# Shaping a nanobody against Gp61

A tyrosine sits next to two glutamates on a strand of Gp61, from mycobacteriophage D29, placing an aromatic ring beside negative charge. This protein is our target, and the binder is a nanobody.

Target sequence: MNRVAVIGNTNWQNKRKVQETLQMLKKKFGEELIVVGAGGNEGANSMVRKYALEFAIQYEEYNPSFSGYNMYSAMPESYYGKSYHFSQLHHRMKLIAERCDYMMILTNEMQLDPVLQTAWTKTKKLNKPVVILG

Starting nanobody: QVQLVESGGGLVQAGGSLRLSCTASGYSGSFNVMAWYRQAPGKERELVAAIAIGGSTNYADSVKGRFTISRDNTKNTVSLQMDSLKPEDTAVYYCNAVALIDGGYVTRYFWGQGTQVTVSS

Co-folded model of the target and the binder:
Amino acid sequence: MNRVAVIGNTNWQNKRKVQETLQMLKKKFGEELIVVGAGGNEGANSMVRKYALEFAIQYEEYNPSFSGYNMYSAMPESYYGKSYHFSQLHHRMKLIAERCDYMMILTNEMQLDPVLQTAWTKTKKLNKPVVILG
Amino acid sequence: QVQLVESGGGLVQAGGSLRLSCTASGYSGSFNVMAWYRQAPGKERELVAAIAIGGSTNYADSVKGRFTISRDNTKNTVSLQMDSLKPEDTAVYYCNAVALIDGGYVTRYFWGQGTQVTVSS
Repeated sequence: MNRVAVIGNTNWQNKRKVQETLQMLKKKFGEELIVVGAGGNEGANSMVRKYALEFAIQYEEYNPSFSGYNMYSAMPESYYGKSYHFSQLHHRMKLIAERCDYMMILTNEMQLDPVLQTAWTKTKKLNKPVVILG
Repeated sequence: QVQLVESGGGLVQAGGSLRLSCTASGYSGSFNVMAWYRQAPGKERELVAAIAIGGSTNYADSVKGRFTISRDNTKNTVSLQMDSLKPEDTAVYYCNAVALIDGGYVTRYFWGQGTQVTVSS
């Protein structure tokens, strides 16, 4: 069983890169792959959920309580729409780093935003492989 | 190993009815949400109906009043009663089960292989 975290920034627009990344992982790990996502309604994290589910990849996510709504959200937005404190965005990233075996970060920016920086820093401290794709 | 197996698909005349069933095996807990999605050729997979463990339901607007979702928690089975079927309901129907763990912070998704529903004029 191989948990690969695939996360990225909220302004990511390159859906083809997300699709290619997930298909490469599926080819590499087969049925032992579990993709771990960050959830949310925007950018790379939303695309990761969408395409992992469409490609029939085993998928888990750590989402903030309000941000679980998407095209694969089976219940109405009010079912998922719990408030969360900004610090839970950082806490979620630490939990993802602890759960995964490998991490991939999708960003088109020269510097990691603070939430992605938390993920990168924690994964490095846990001595786990992390790569940045752009 | 969690497996979802759908049954009940087939060919039916417009105005007819079908009942889909899906049973999950290999999971010792309860699923927080069970659902049916469908995908017609060349289209994206779309939600049809969902039912939460507490009994709350959600239906796509296009099926409200015609479809009824239900679940049997003792067998981890979800069913979809489809009445007044139309040709536009033709699709592969997929069973979906969702487990929410770690206080709702972790969502795990499982999918079946799908069952074909064809509604002829």

All structures and binding outcomes here are computed, not measured. Numbering runs sequentially along each chain rather than following an antibody scheme. Each mutant changes the baseline, the best nanobody so far, and is compared with it.

## Mutant 1

Is binding worse or better with p.Tyr109Leu, in the binder's CDR3 loop?

Result: Far better, by prediction, so this becomes the baseline. The starting nanobody cannot be placed reliably, whereas Leu109 rests against target Glu61 and forms a backbone-to-backbone hydrogen bond with it. Leucine may help the loop settle along the target strand.

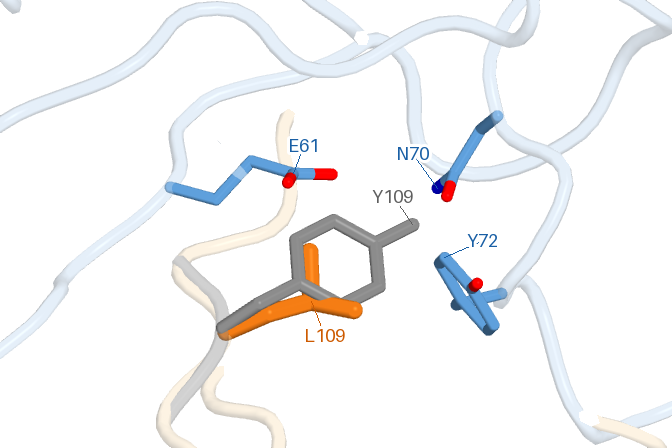
The p.Tyr109Leu change near target Glu61 and Tyr72, with the old binder overlaid on the new pose (old side chain gray, new orange, target blue). These views use one predicted model apiece and draw its polar contacts as dashes; the text goes by what most predictions agree on, which may be fewer bonds.

## Mutant 2

What does p.Phe110Trp, in CDR3, do to complex formation?

Result: It is predicted to favour the complex, and is carried forward. Both rings lie against target Glu60, but tryptophan adds a hydrogen bond to it, probably through the ring NH that phenylalanine lacks.

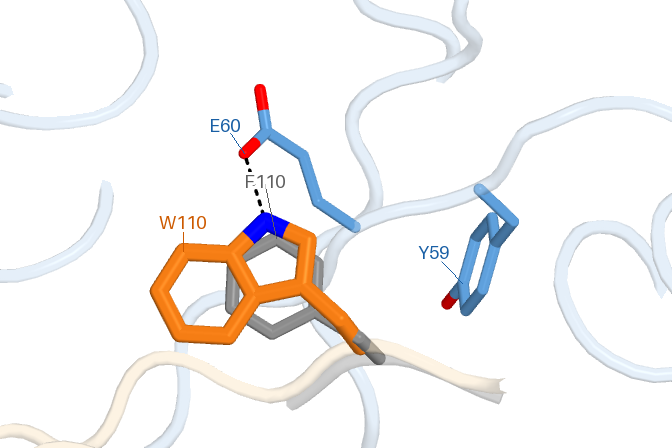
The p.Phe110Trp change beside target Tyr59 and Glu60.

## Mutant 3

CDR3 change p.Tyr105Arg: keep or toss?

Result: Toss; predicted binding worsens sharply. Binder Tyr105 touches target Lys82 and Gln88 while its backbone bonds to Ser65. With arginine, no reliable pose emerges, possibly because Lys82 repels the added positive charge.

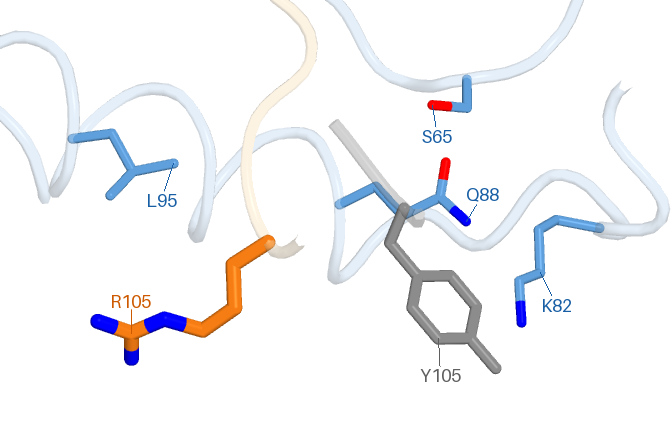
The p.Tyr105Arg mutant overlaid on the earlier pose, with target Ser65, Lys82 and Gln88.

## Mutant 4

Is binding worse or better with p.Thr107Arg, in CDR3?

Result: Far worse in the model. Threonine hydrogen-bonds to the backbone of target Asn63 and touches Ser65. With arginine the pose shifts: it pairs backbones and forms a salt bridge with target Glu61, but also approaches the target's like-charged Arg49. The salt bridge apparently cannot make up for the altered alignment.

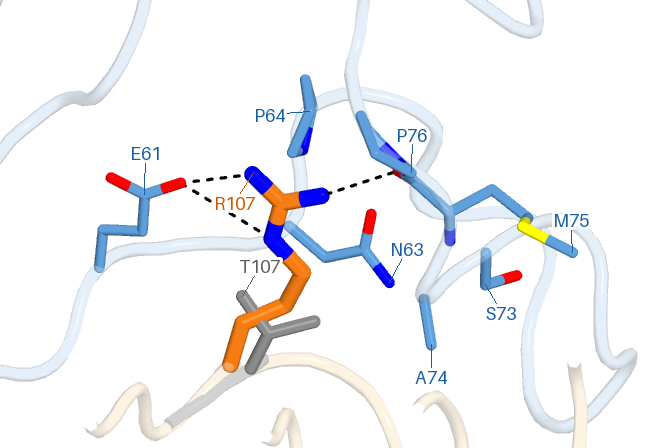
The p.Thr107Arg change near target Glu61, Asn63 and Met75, with the old binder overlaid on the new pose.

## Mutant 5

How would p.Tyr105Gly, in CDR3, affect complex formation?

Result: The complex is predicted to be favoured, giving a new baseline. Glycine gives up the ring's contacts but keeps the backbone bonds to target Ser65. Binder Asp102 gains a salt bridge and a backbone hydrogen bond to target Lys82, and binder Leu100 reaches target Tyr79. Removing bulk may let the loop fit more closely.

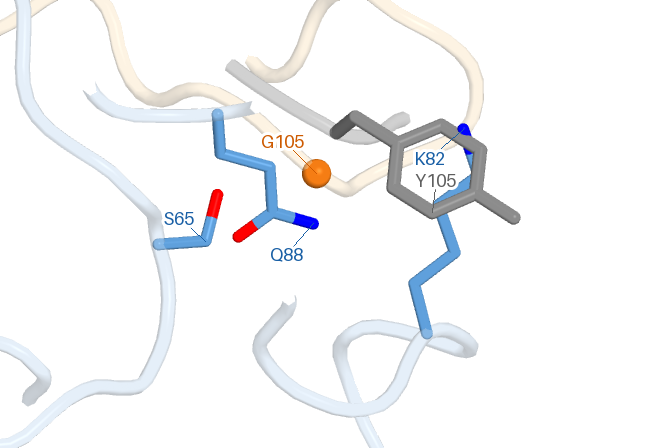
The p.Tyr105Gly change with target Ser65, Lys82 and Gln88.

## Mutant 6

CDR3 changes p.Gly104Leu and p.Arg108His together: keep or toss?

Result: Keep; predicted binding improves, and both enter the baseline. Binder position 104 trades a backbone bond to target Ser65 for packing against the target helix at His91 and Leu95. Binder position 108 replaces its salt bridge to target Glu60 with a hydrogen bond, still bonds to Tyr62, and no longer holds a like charge near Arg99. Binder Asp102 loses its bonds to target Lys82. Either change could supply the gain.

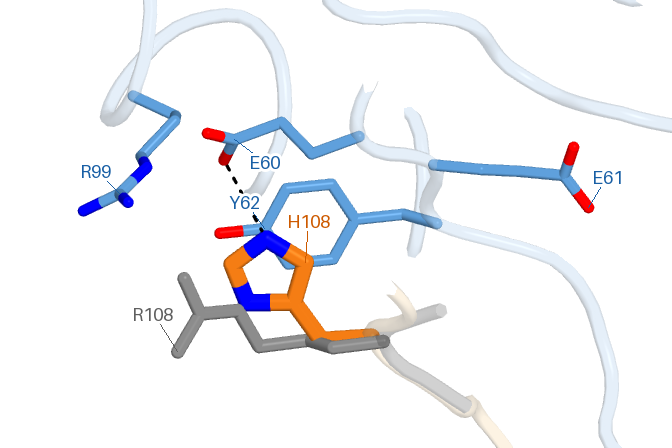
The p.Arg108His change with target Glu60, Tyr62 and Arg99.

## Mutant 7

Is binding worse or better with p.Ala50Trp, in CDR2?

Result: Much worse, as computed. Alanine sits against target Ala74, while tryptophan finds no lasting contact, and binder Asn32, Val33 and Ala52 all lose target Tyr79. The large ring probably does not fit.

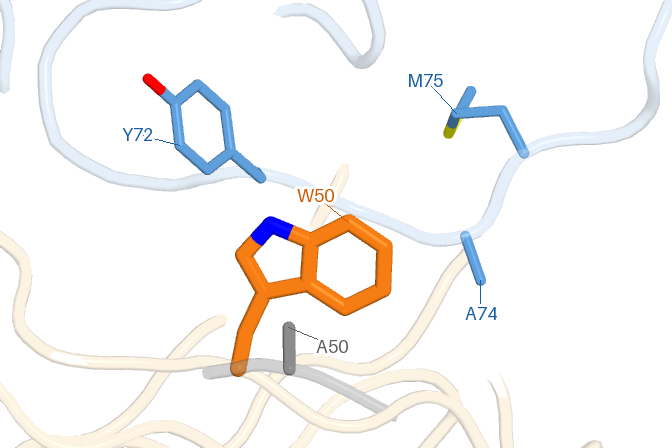
The p.Ala50Trp change near target Tyr72, Ala74 and Met75.

## Mutant 8

What do you expect p.His108Tyr, in CDR3, to do to complex formation?

Result: Little effect is predicted, so histidine stays. Tyrosine also lies against target Glu60 and Tyr62 and bonds to Glu60, while its other hydrogen bond goes to target Arg99 instead of Tyr62. One polar ring seems able to replace another.

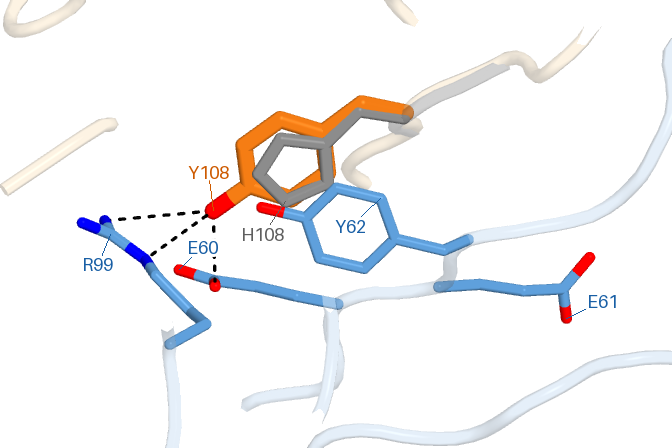
The p.His108Tyr change with target Glu60, Tyr62 and Arg99.

## Mutant 9

CDR3 change p.Val106Glu: keep or toss?

Result: Toss; modelled binding is far weaker. Valine nestles among target Tyr62, Asn63, Gln88, Arg92 and Leu95. Glutamate keeps only Leu95 of these, though it touches and hydrogen-bonds to target His91. This hollow likely prefers a compact nonpolar group.

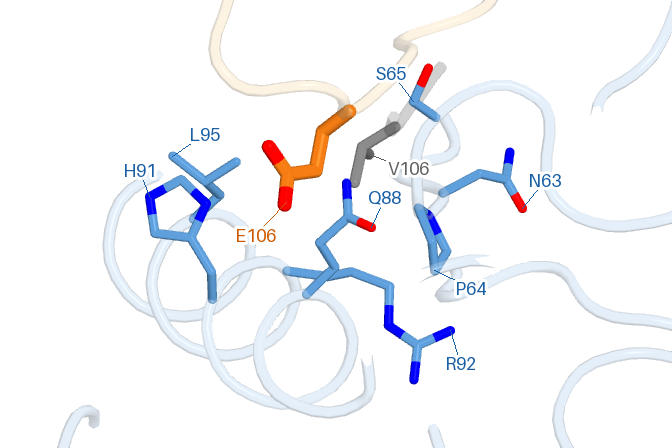
The p.Val106Glu change among target Asn63, Gln88, His91, Arg92 and Leu95.

## Mutant 10

Is binding worse or better with p.Asn32Glu in CDR1 plus p.Gly103Ala in CDR3?

Result: Far worse, by prediction. Binder Glu32 hydrogen-bonds to target Tyr79, replacing asparagine's backbone bond, but its neighbour Val33 loses that tyrosine. Binder Ala103 lacks glycine's backbone bond to target Lys82, perhaps because alanine restricts the turn. Neither change can be blamed alone.

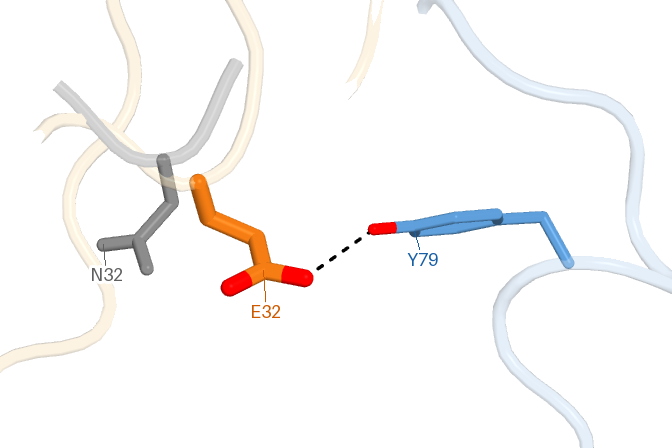
The p.Asn32Glu change beside target Tyr79.

## Mutant 11

How does complex formation respond to p.Ile101Leu, in CDR3?

Result: It is predicted to be about the same, and the baseline stands. Both isomers touch target Leu95, and leucine's added contact with target Tyr62 brings no evident benefit.

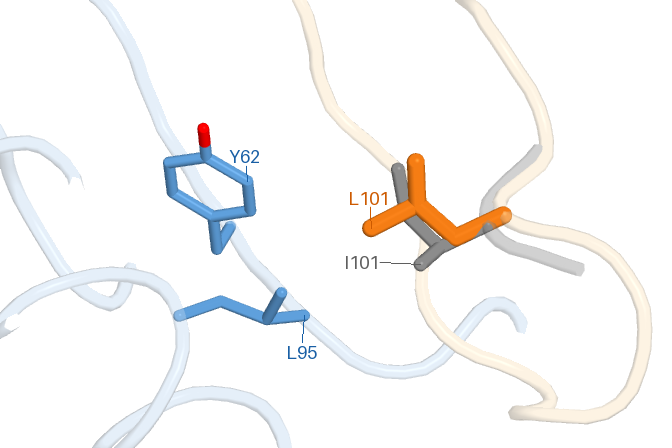
The p.Ile101Leu change with target Tyr62 and Leu95.

## Mutant 12

CDR3 changes p.Gly105Asp and p.His108Arg together: keep or toss?

Result: Toss; predicted binding falls steeply. Aspartate keeps the backbone pairing with target Ser65, and the two new residues form salt bridges to target Lys82 and Glu60, respectively. However, arginine again nears target Arg99, and binder Leu104 and Val106 lose some helix contacts. These costs may outweigh the bridges, though each change's share is unclear.

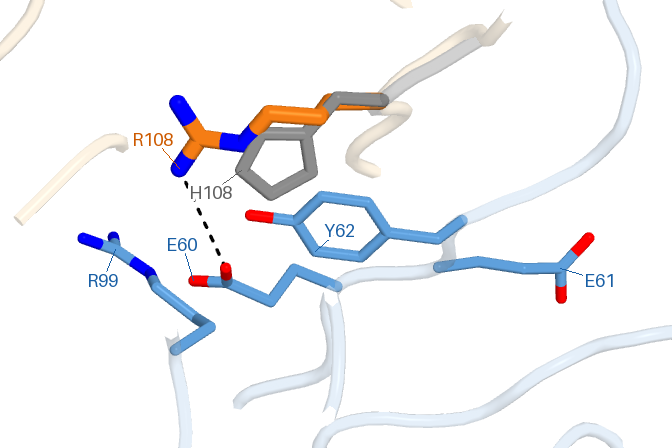
The p.His108Arg change with target Glu60, Tyr62 and Arg99.

## Mutant 13

Is binding worse or better with p.Leu104Asn, in CDR3?

Result: Neither; the prediction is about level, so leucine stays. Asparagine leaves target His91 and Leu95 for hydrogen bonds with target Ser65 and the Tyr80 backbone. The exchange appears roughly even.

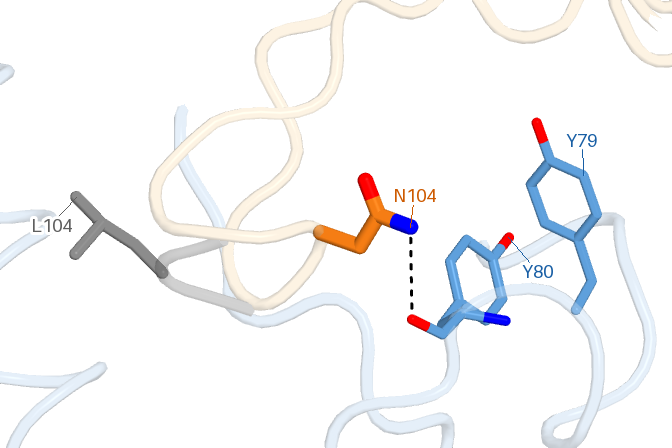
The p.Leu104Asn change near target Tyr79 and Tyr80, with the old binder overlaid on the new pose.

## Mutant 14

What happens to complex formation with p.His108Phe, in CDR3?

Result: It is predicted to be strongly disfavoured. Phenylalanine still lies against target Glu60 and Tyr62 but hydrogen-bonds to neither, and binder Asn32 and Val33 lose target Tyr79. Since tyrosine is tolerated here, the ring's polar group probably matters.

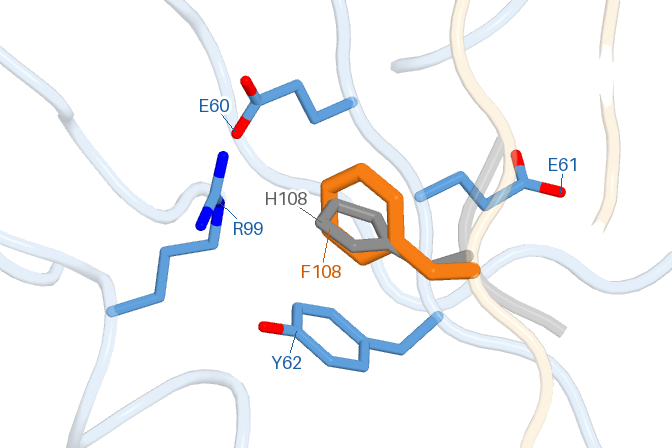
The p.His108Phe change with target Glu60, Tyr62 and Arg99.

## Mutant 15

CDR3 change p.His108Pro: keep or toss?

Result: Toss; computed binding is far poorer. Proline touches only target Tyr62 and loses both of histidine's hydrogen bonds. Its constrained backbone may also suit strand pairing badly.

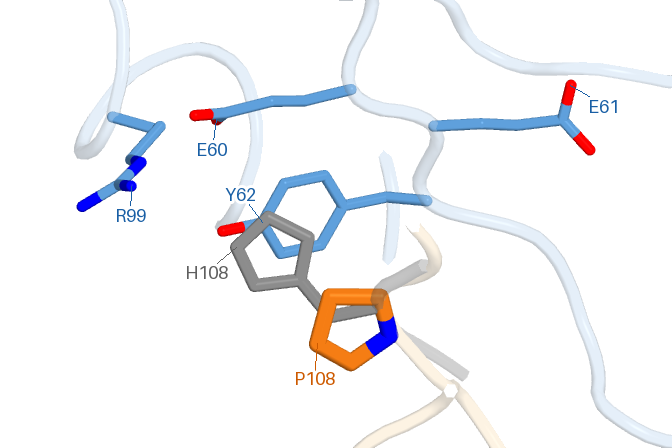
The p.His108Pro change with target Glu60 and Tyr62.

## Mutant 16

Is binding worse or better with p.His108Arg plus p.Leu109Phe, both in CDR3?

Result: Much worse in the model. Arginine loses histidine's contacts with target Glu60 and Tyr62 and lies near the target's positive Arg3. Binder position 109 switches backbone partner from target Glu61 to Tyr59, suggesting that the loop slips along the strand.

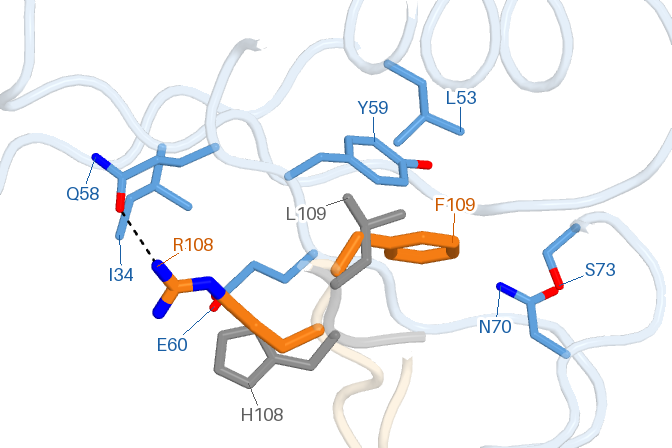
The p.His108Arg and p.Leu109Phe changes near target Leu53, Tyr59 and Glu60, with the old binder overlaid on the new pose.

## Mutant 17

What is your forecast for complex formation with p.Leu104Arg, in CDR3?

Result: It is predicted to be essentially unaffected, and leucine stays. Arginine gives up target His91 and Leu95 and only grazes Lys82 and Gln88, while binder Val106 picks up target His91. Leucine's packing therefore looks dispensable.

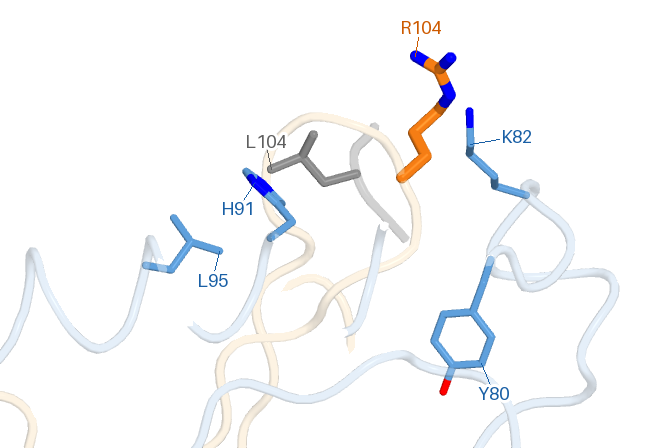
The p.Leu104Arg change near target Lys82, His91 and Leu95.

## Mutant 18

CDR3 change p.Leu109Phe alone: keep or toss?

Result: Either; predicted binding is about the same, and the baseline retains leucine. Phenylalanine preserves the packing and backbone bond with target Glu61 and also touches Tyr72. This suggests that the loss in mutant 16 comes from binder Arg108, alone or in combination.

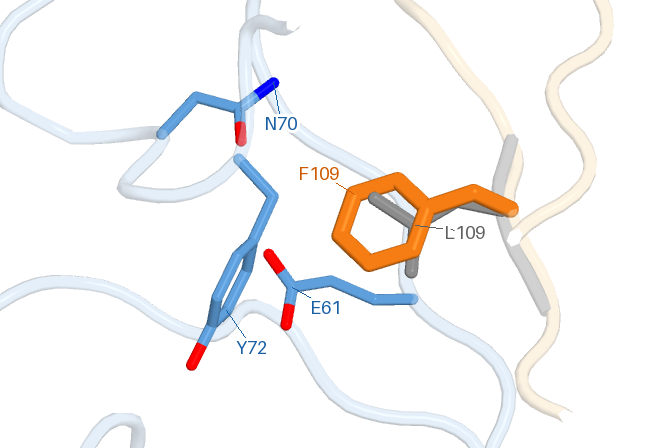
The p.Leu109Phe change with target Glu61, Asn70 and Tyr72.

## What the target wants

The best design is mutant 6, which carries p.Gly104Leu, p.Tyr105Gly, p.Arg108His, p.Tyr109Leu and p.Phe110Trp. Its interface is confidently modelled, and its predicted binding is far better than the starting nanobody's.

Final sequence: QVQLVESGGGLVQAGGSLRLSCTASGYSGSFNVMAWYRQAPGKERELVAAIAIGGSTNYADSVKGRFTISRDNTKNTVSLQMDSLKPEDTAVYYCNAVALIDGLGVTHLWWGQGTQVTVSS

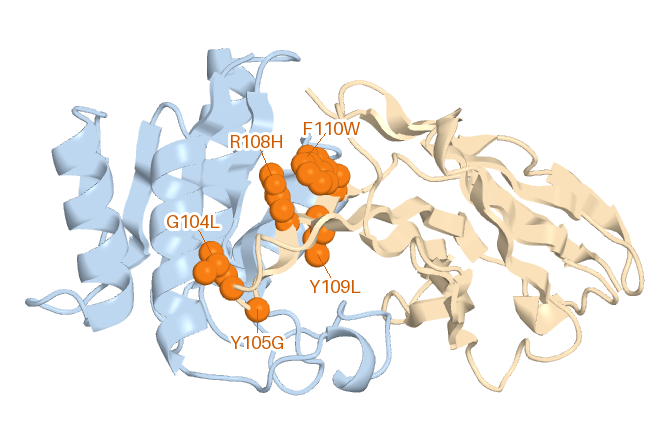
The final complex, with the target pale blue, the binder pale orange and the changed side chains as orange spheres.

The predictions favour a CDR3 whose Gly105, Thr107 and Leu109 pair backbones with target Ser65, Asn63 and Glu61. Along this binder stretch they prefer glycine at 105, compact nonpolar valine at 106, threonine at 107 and a hydrogen-bonding ring, histidine or tyrosine, at 108. Leucine or phenylalanine suits 109, and tryptophan suits 110, against target Glu60. Binder position 104 accepts varied side chains, and 101 takes isoleucine or leucine.

Outside CDR3, the predictions favour a small residue at binder position 50 and intact CDR1 and CDR2 contacts with target Tyr79. They argue against bulk at binder position 50, charges at 105 to 107, and phenylalanine, proline or probably arginine at 108. Here, a new salt bridge is predicted to be a poor trade for the loop's alignment and packing.